# Substitutions in a minibinder against a tRNA methyltransferase

The target was tRNA (guanine-N(7)-)-methyltransferase from Listeria monocytogenes serovar 1/2a.

Target sequence: MRVKHKPWAKDRLEEFPAIYIKNPEDFKGQWHEVFGNDNPIHIEIGSGKGQFISGMAKANPEINYIGIEMIESVLVSALDKAIEVDVPNLRLVARDAKLLEDCFEKGEIAQIYLNFSDPWPKKRHTKRRLTNPTFLTIYERLLPKAGEIHFKTDNRSLFEYSLVAFSEYNMLLTFVSLDLHNSDYEGNIKTEYEEKFSAKGFPIYRLEAKFDRN

Starting binder sequence: MTPEQKAILARAEKRASKVVEEVKEMENFKEAFKRAVKKAKADYEAHPDDPDSLFRFLFYRSLVEMLQ

Modelled complex:
């Protein structure tokens, strides 16, 4: 996905330190102090324009949310959404998923969301997929035993890859759907992309899984 | 099997059946599920008192059996 460059994005993000955490590494092991409570913390990796993470934060005031988006130009759109919904339980971070162990201690993050991540269709790019075993190792080190990965995508090849990757990692598959919007799944909050894609009648694939023995 | 283990088996078979309904017409995941069964069995044998290890083993075993 090609993203419009916004050279002012960094400055705008830094204007809102109550929402945008510039140096998340400073708060490793201390995120309960950032939020001012001991509520569980959920993260979205690749939070995009923030409709999902802001919607979740508004719907679930008893849970703290962190949207993680490496591209500052995209994260500015998520910031605008976060300002609009005006909830105390949402923070935004600009970081590469590979570095999340620098930001969070084990067990500090209770759940991970992967929504419409880049499929990286070329075989030589397999390690860039957010469901690759190298990333699953990172998620396992971050999550507690009961922690879950909630994954959804429009890309059938990425879904098939991810189901194999989760299974070979011996994760416990807690939900599988090839057509989320016609399934018995309840409480799905759509991303901006998801709304547009599903409005055209295309299926959304979903996987939920957990690590059994952190 | 104990009554607790029978309940775990029933839940594992129910969840496996739902996954099979989703994936039965897709490309065969059978080899990946077979590798998962081997790993889950070894894990259950190492941790026989952990109901999650038993559930995972019975779940993947059921997937393989139902996809034959």
């Amino acid at each position: 996905m090609r993203v419009k460059h916004k050279p002012w994005a960094k400055d705008r993000l830094e204007e809102f330190p109550a929402i945008y955490i510039k140096n998340p590494e400073d708060f490793k092991g201390q995120w309960h102090e950032v939020f001012g409570n001991d509520n569980p913390i959920h993260i979205e990796i690749g939070s995009g324009k923030g409709q999902f993470i802001s919607g979740m934060a508004k719907a679930n005031p008893e849970i703290n949310y962190i949207g993680i988006e490496m591209i500052e130009s995209v994260l500015v759109s998520a910031l605008d959404k976060a300002i609009e919904v005006d909830v105390p339980n949402l923070r935004l971070v600009a970081r590469d998923a590979k570095l999340l162990e620098d930001c969070f201690e084990k067990g500090e993050i209770a759940q991970i969301y992967l929504n419409f991540s880049d499929p990286w269709p070329k075989k030589r790019h397999t390690k860039r997929r957010l469901t690759n075993p190298t990333f699953l190792t990172i998620y396992e080190r971050l999550l507690p035993k009961a922690g879950e990965i909630h994954f959804k995508t429009d890309n059938r090849s990425l879904f098939e890859y991810s189901l194999v990757a989760f299974s070979e990692y011996n994760m416990l598959l807690t939900f599988v759907s090839l057509d989320l919007h016609n399934s018995d799944y309840e409480g799905n909050i759509k991303t901006e992309y998801e709304e547009k894609f599903s409005a055209k009648g295309f299926p959304i694939y979903r996987l939920e899984a957990k690590f059994d023995r952190n | 099997m104990t009554p607790e283990q029978k309940a775990i088996l029933a839940r594992a078979e129910k969840r496996a059946s739902k996954v099979v309904e989703e994936v039965k017409e897709m490309e065969n995941f059978k080899e990946a599920f077979k590798r998962a069964v081997k790993k889950a069995k070894a894990d259950y044998e190492a941790h026989p008192d952990d109901p999650d290890s038993l559930f995972r083993f019975l779940f993947y075993r059921s997937l393989v059996e139902m996809l034959q």

Every structure and outcome below was computed, and none was measured in a laboratory.

Round 1. Given R56K+F59L, the starting binder was predicted to bind better. Both positions lay in helix 3. K56 kept the arginine's hydrogen bond to the target's N170 backbone and its salt bridge with D212, while also reaching the N170 side chain and L172. L59 only grazed target L173, against which phenylalanine had rested. The contacts suggested a better fit for lysine, and the double variant became the parent.

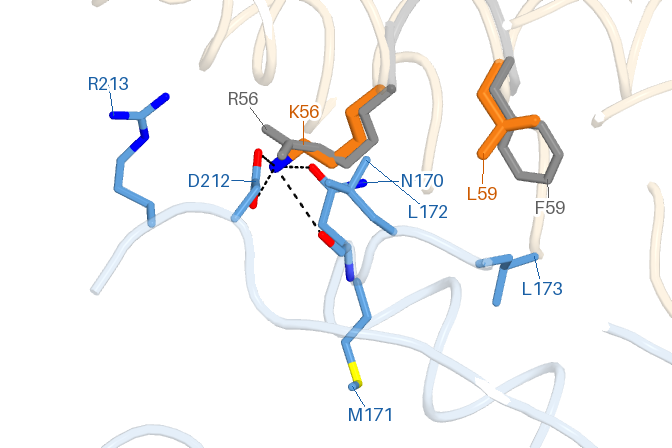
R56K+F59L beside target N170, L172, L173 and D212, with old side chains gray, new ones orange and target residues blue. Here and below, any dashes link polar atoms that lie close in one sampled model; the discussion ignores those that don't recur across predictions.

Round 2. The binder with F29L+H47E underperformed the parent in the prediction. In helix 2, F29 had spanned target E160, L163 and V164, whereas leucine reached only L163. The binder's loop residue H47 had leaned on target R213, but glutamate found no lasting partner despite its complementary charge. Either change could have been responsible.

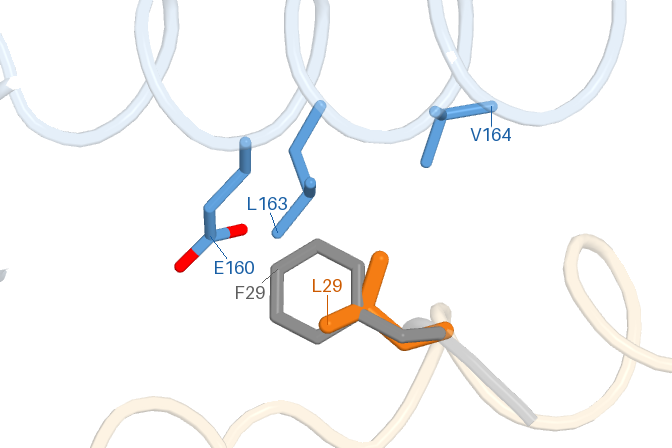
F29L beside target E160, L163 and V164.

Round 3. Once K56R was made, the modelled grip was far looser than the parent's. Arginine retained the salt bridge with target D212 but lost the hydrogen bond to the N170 backbone, and binder D50 lost its salt bridge with target K145. With charge unchanged, lysine's smaller head group apparently suited this parent better.

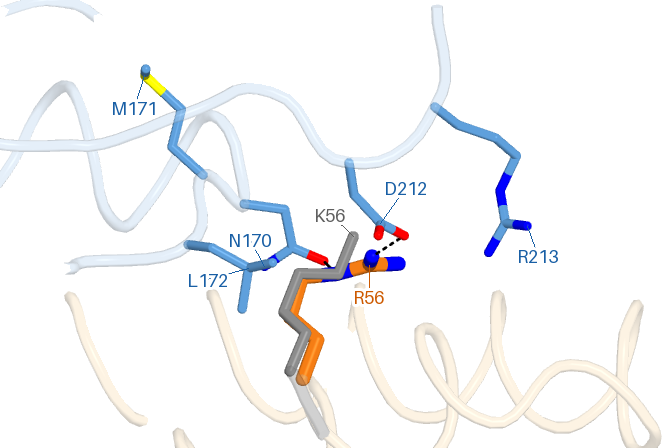
K56R among target N170, L172, D212 and R213.

Round 4. For K39E+S53A, predicted binding was sharply down. K39 in helix 2 had lain against target N170, while S53 in helix 3 had only brushed D212 and R213. The variant could not be placed reliably, leaving its contacts unknown. Repulsion between the new glutamate and nearby target E168 was plausible, but S53A could not be excluded as a cause.

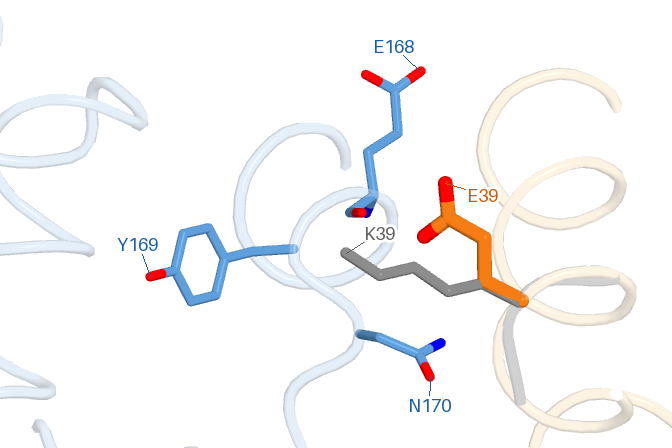
K39E, overlaid on the parent's pose, near target E168, Y169 and N170.

Round 5. Given F33D+L59R, the binder was expected to bind far worse. F33 in helix 2 had covered target S167, and L59 had sat just within reach of L173. No dependable arrangement of the complex emerged. Both substitutions replaced hydrophobic groups with charges, which were probably costly to bury there.

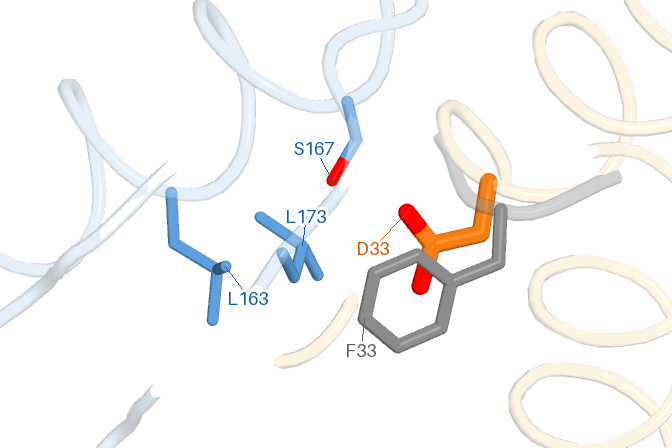
F33D, overlaid on the parent's pose, near target L163, S167 and L173.

Round 6. The binder with F29V was predicted to outbind the parent, and replaced it. Valine kept the contact with target L163 and gave up E160 and V164, so the aromatic ring appeared dispensable. Leucine had shown the same pattern in the unfavorable pair of round 2, and the contacts did not explain the gain.

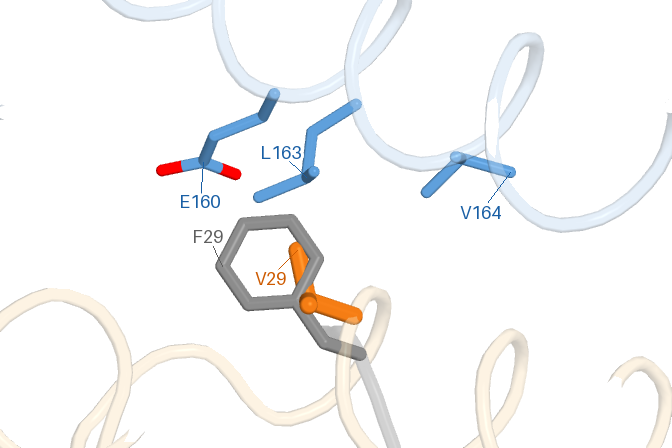
F29V beside target E160, L163 and V164.

Round 7. With E22I+K56M in place, the computed hold was much weaker than the parent's. In helix 1, isoleucine lost the glutamate's contact with target S177 and its hydrogen bond to the L178 backbone. M56 still touched target L172 but surrendered the hydrogen bonds to N170 and the salt bridge with D212. Nonpolar packing seemed a poor replacement for these polar links, though the blame could not be divided.

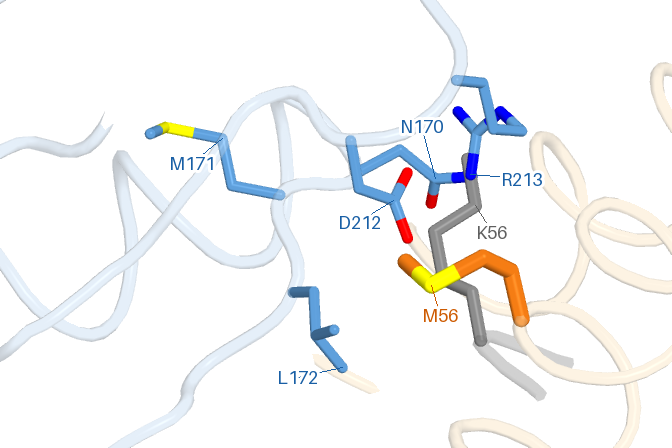
K56M among target N170, L172, D212 and R213.

Round 8. The call for F55H+K56R was a rise in predicted binding. H55 in helix 3 rested on target L172, as phenylalanine had. R56 traded the lysine's links to target N170 and its salt bridge for a hydrogen bond to the D212 backbone and packing against R213. Binder K39 gained a hydrogen bond to the target's E168 backbone. Since K56R alone had fared badly in round 3, its effect may have depended on H55 or V29, or been outweighed by F55H. Both substitutions were carried forward.

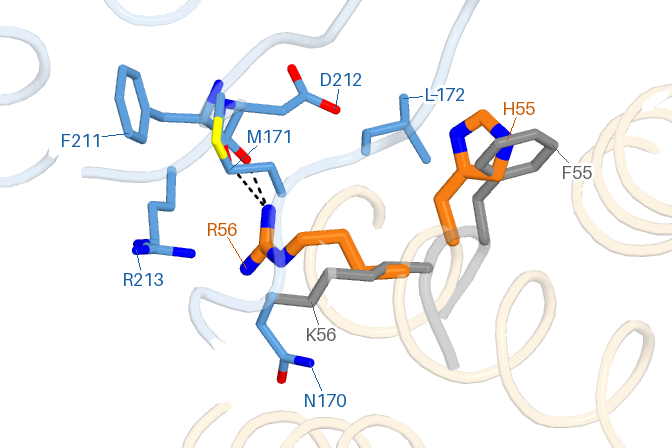
F55H+K56R among target N170, L172, D212 and R213.

Round 9. Given A32L+A36V, the binder was predicted to bind much worse. These helix 2 alanines had sat against target V164 and S167, respectively. Both larger side chains reached target E168, but the binder shifted: its M26, V29 and F33 lost contact with target F159, L163 and S167, respectively. The added bulk probably prevented the helices from fitting closely.

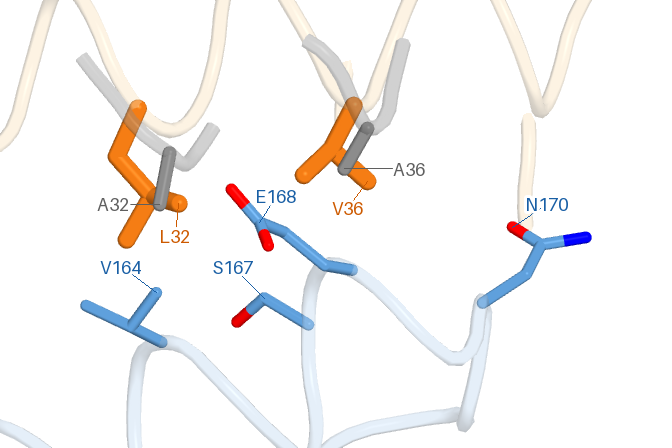
A32L+A36V facing target V164, S167, E168 and N170.

Round 10. The binder with M26N+K39E fell far short of the parent in the calculation and had no trustworthy placement. Its loop residue M26 had nestled among target F159, E160 and L178, a largely hydrophobic site presumably ill suited to asparagine. Glutamate, in turn, could not donate the lysine's hydrogen bond to the target's E168 backbone. As in round 4, K39E was not tested alone.

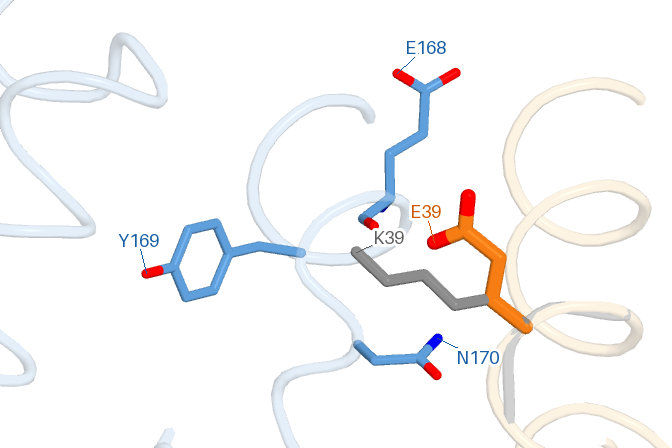
K39E, superimposed on the parent's pose, beside target E168, Y169 and N170.

Round 11. Once R15T+Y60H was introduced, the expected grip loosened greatly. R15 in helix 1 had lain along target L173 and T174, hydrogen bonding to the latter's backbone. Y60 in helix 3 had met target S167 and N170 and bonded to the M171 backbone. Both replacements only skimmed the surface, apparently too short to preserve these links.

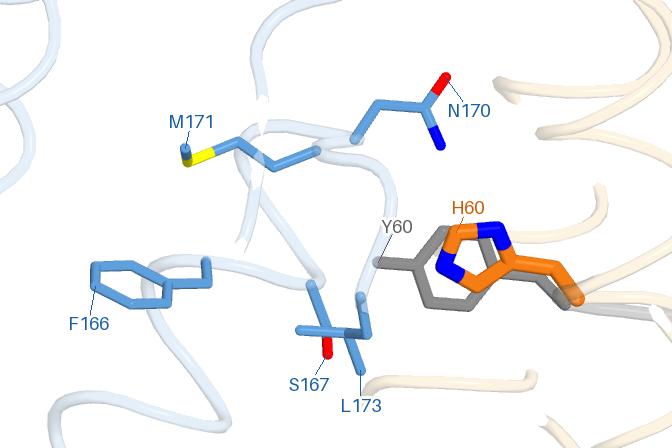
Y60H near target S167, N170 and M171.

Round 12. For R56T+Y60E, the call was a steep fall in computed binding. The substitutions removed the side chains that had bonded to the target backbone at D212 and M171, and the variant's position was too uncertain to assign new contacts. Shorter reach and added negative charge near target D212 were both possible causes.

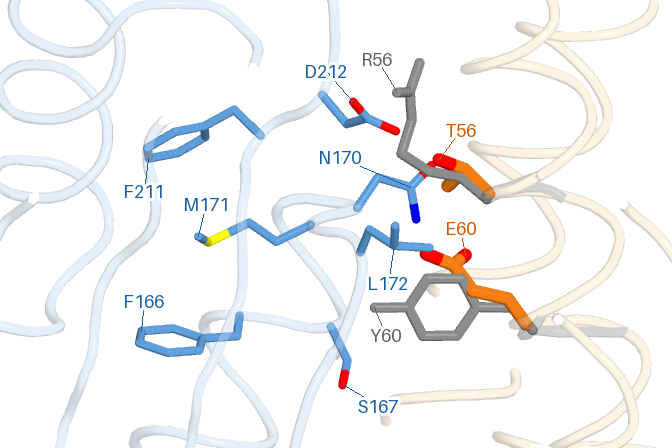
R56T+Y60E, overlaid on the parent's pose, near target S167, M171, L172 and D212.

Round 13. Given A36S, the binder was expected to bind worse. Alanine had fitted against target S167 while its backbone bonded to N170. Serine formed a hydrogen bond to the S167 backbone instead, and binder K39 lost its bond to target E168. Even an added hydroxyl seemed to disturb this close fit.

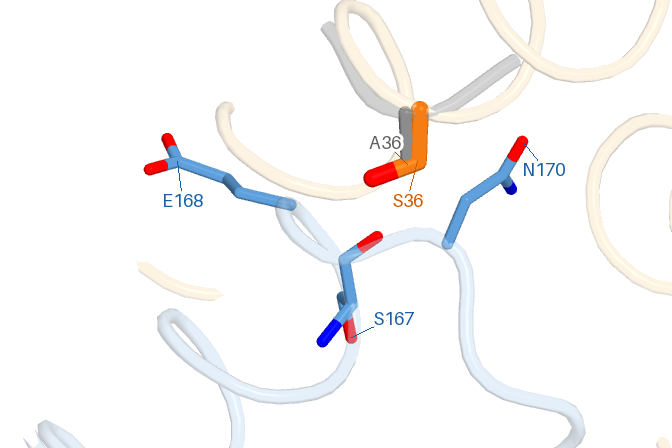
A36S beside target S167, E168 and N170.

Round 14. The binder with D52S+Y60E trailed the parent by a wide predicted margin. In helix 3, S52 replaced a like-charge approach to target D212 with a hydrogen bond, but forfeited the salt bridge with K145. E60 made only glancing contact and lost the bond to the target's M171 backbone. Together with rounds 11 and 12, this implicated the loss of tyrosine without isolating it.

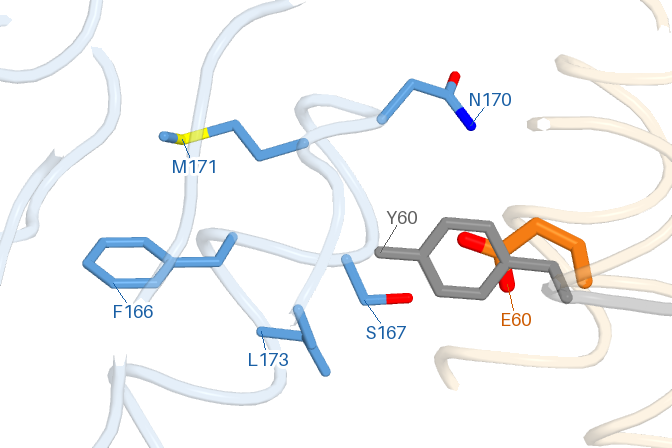
Y60E near target S167, N170 and M171.

Round 15. Once R15V was made, the modelled grip was about as tight as that of the parent, which was retained. Valine still touched target T174 but lost the backbone hydrogen bond and the L173 contact. These interactions therefore appeared expendable, making Y60H the likelier source of the loss in round 11.

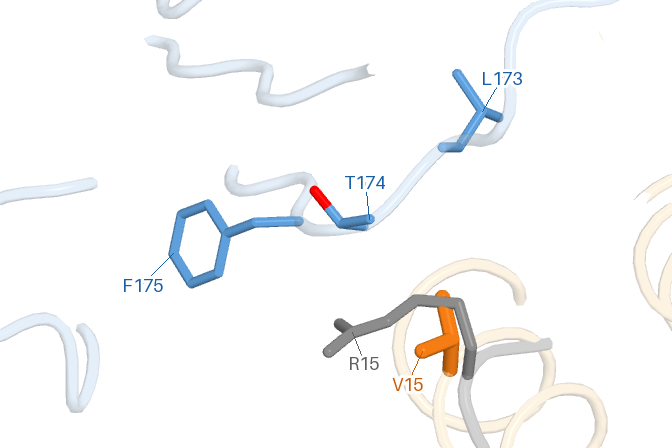
R15V beside target L173, T174 and F175.

Round 16. For M26I+K39M, predicted binding was far down. I26 kept only target E160, losing F159 and L178, perhaps because its branched chain lacked methionine's reach. M39 stayed against target N170 but could not hydrogen bond to the E168 backbone. Either loss might have accounted for the result.

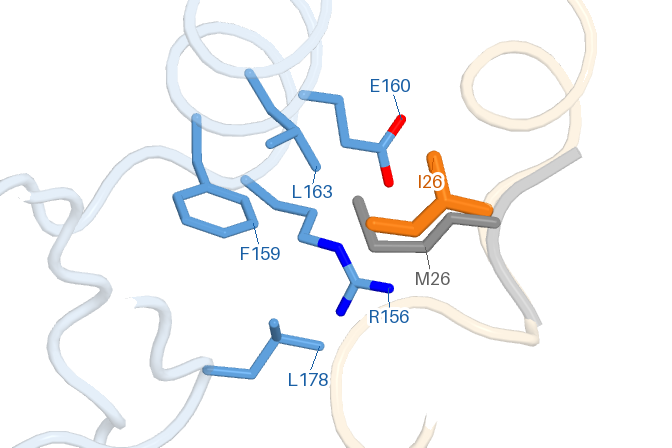
M26I near target F159, E160 and L178.

The best design was that of round 8, which was predicted to bind far better than the start. It differed by F29V+F55H+F59L, position 56 having returned to arginine.

Final binder sequence: MTPEQKAILARAEKRASKVVEEVKEMENVKEAFKRAVKKAKADYEAHPDDPDSLHRFLLYRSLVEMLQ

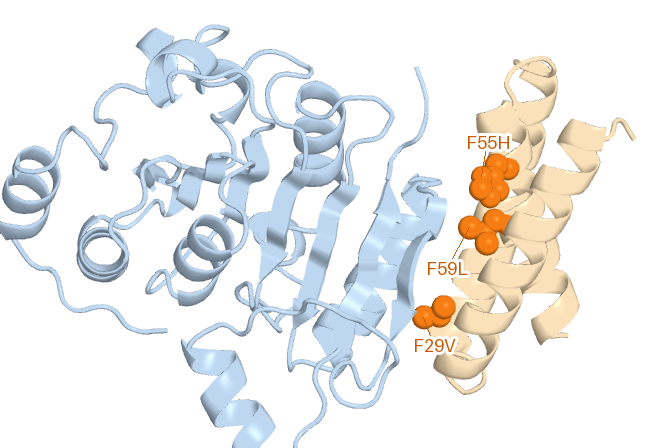
The final complex, with the target pale blue, the binder pale orange and side chains differing from the start as orange spheres.

The predictions favored a binder that fitted closely along the target's helix, with flexible M26 reaching target F159 and L178, compact V29 against L163, and small alanines at positions 32 and 36. Hydrophobic F33 and L59 met target L173, while L172 accommodated either phenylalanine or histidine at binder position 55.

The favored designs also hydrogen bonded to the target's backbone, from binder E22 to L178, K39 to E168 and Y60 to M171, although the evidence for each came from paired substitutions. Binder position 56 suited a long, positive side chain, with lysine or arginine depending on context, and position 15 tolerated valine. The predictions argued against enlarging both alanines or adding a hydroxyl at 36. Less directly, they disfavored charges at 33 and 59, acids at 39 and 60, and shorter or nonpolar replacements for the binder's polar contacts at 22, 39, 56 and 60.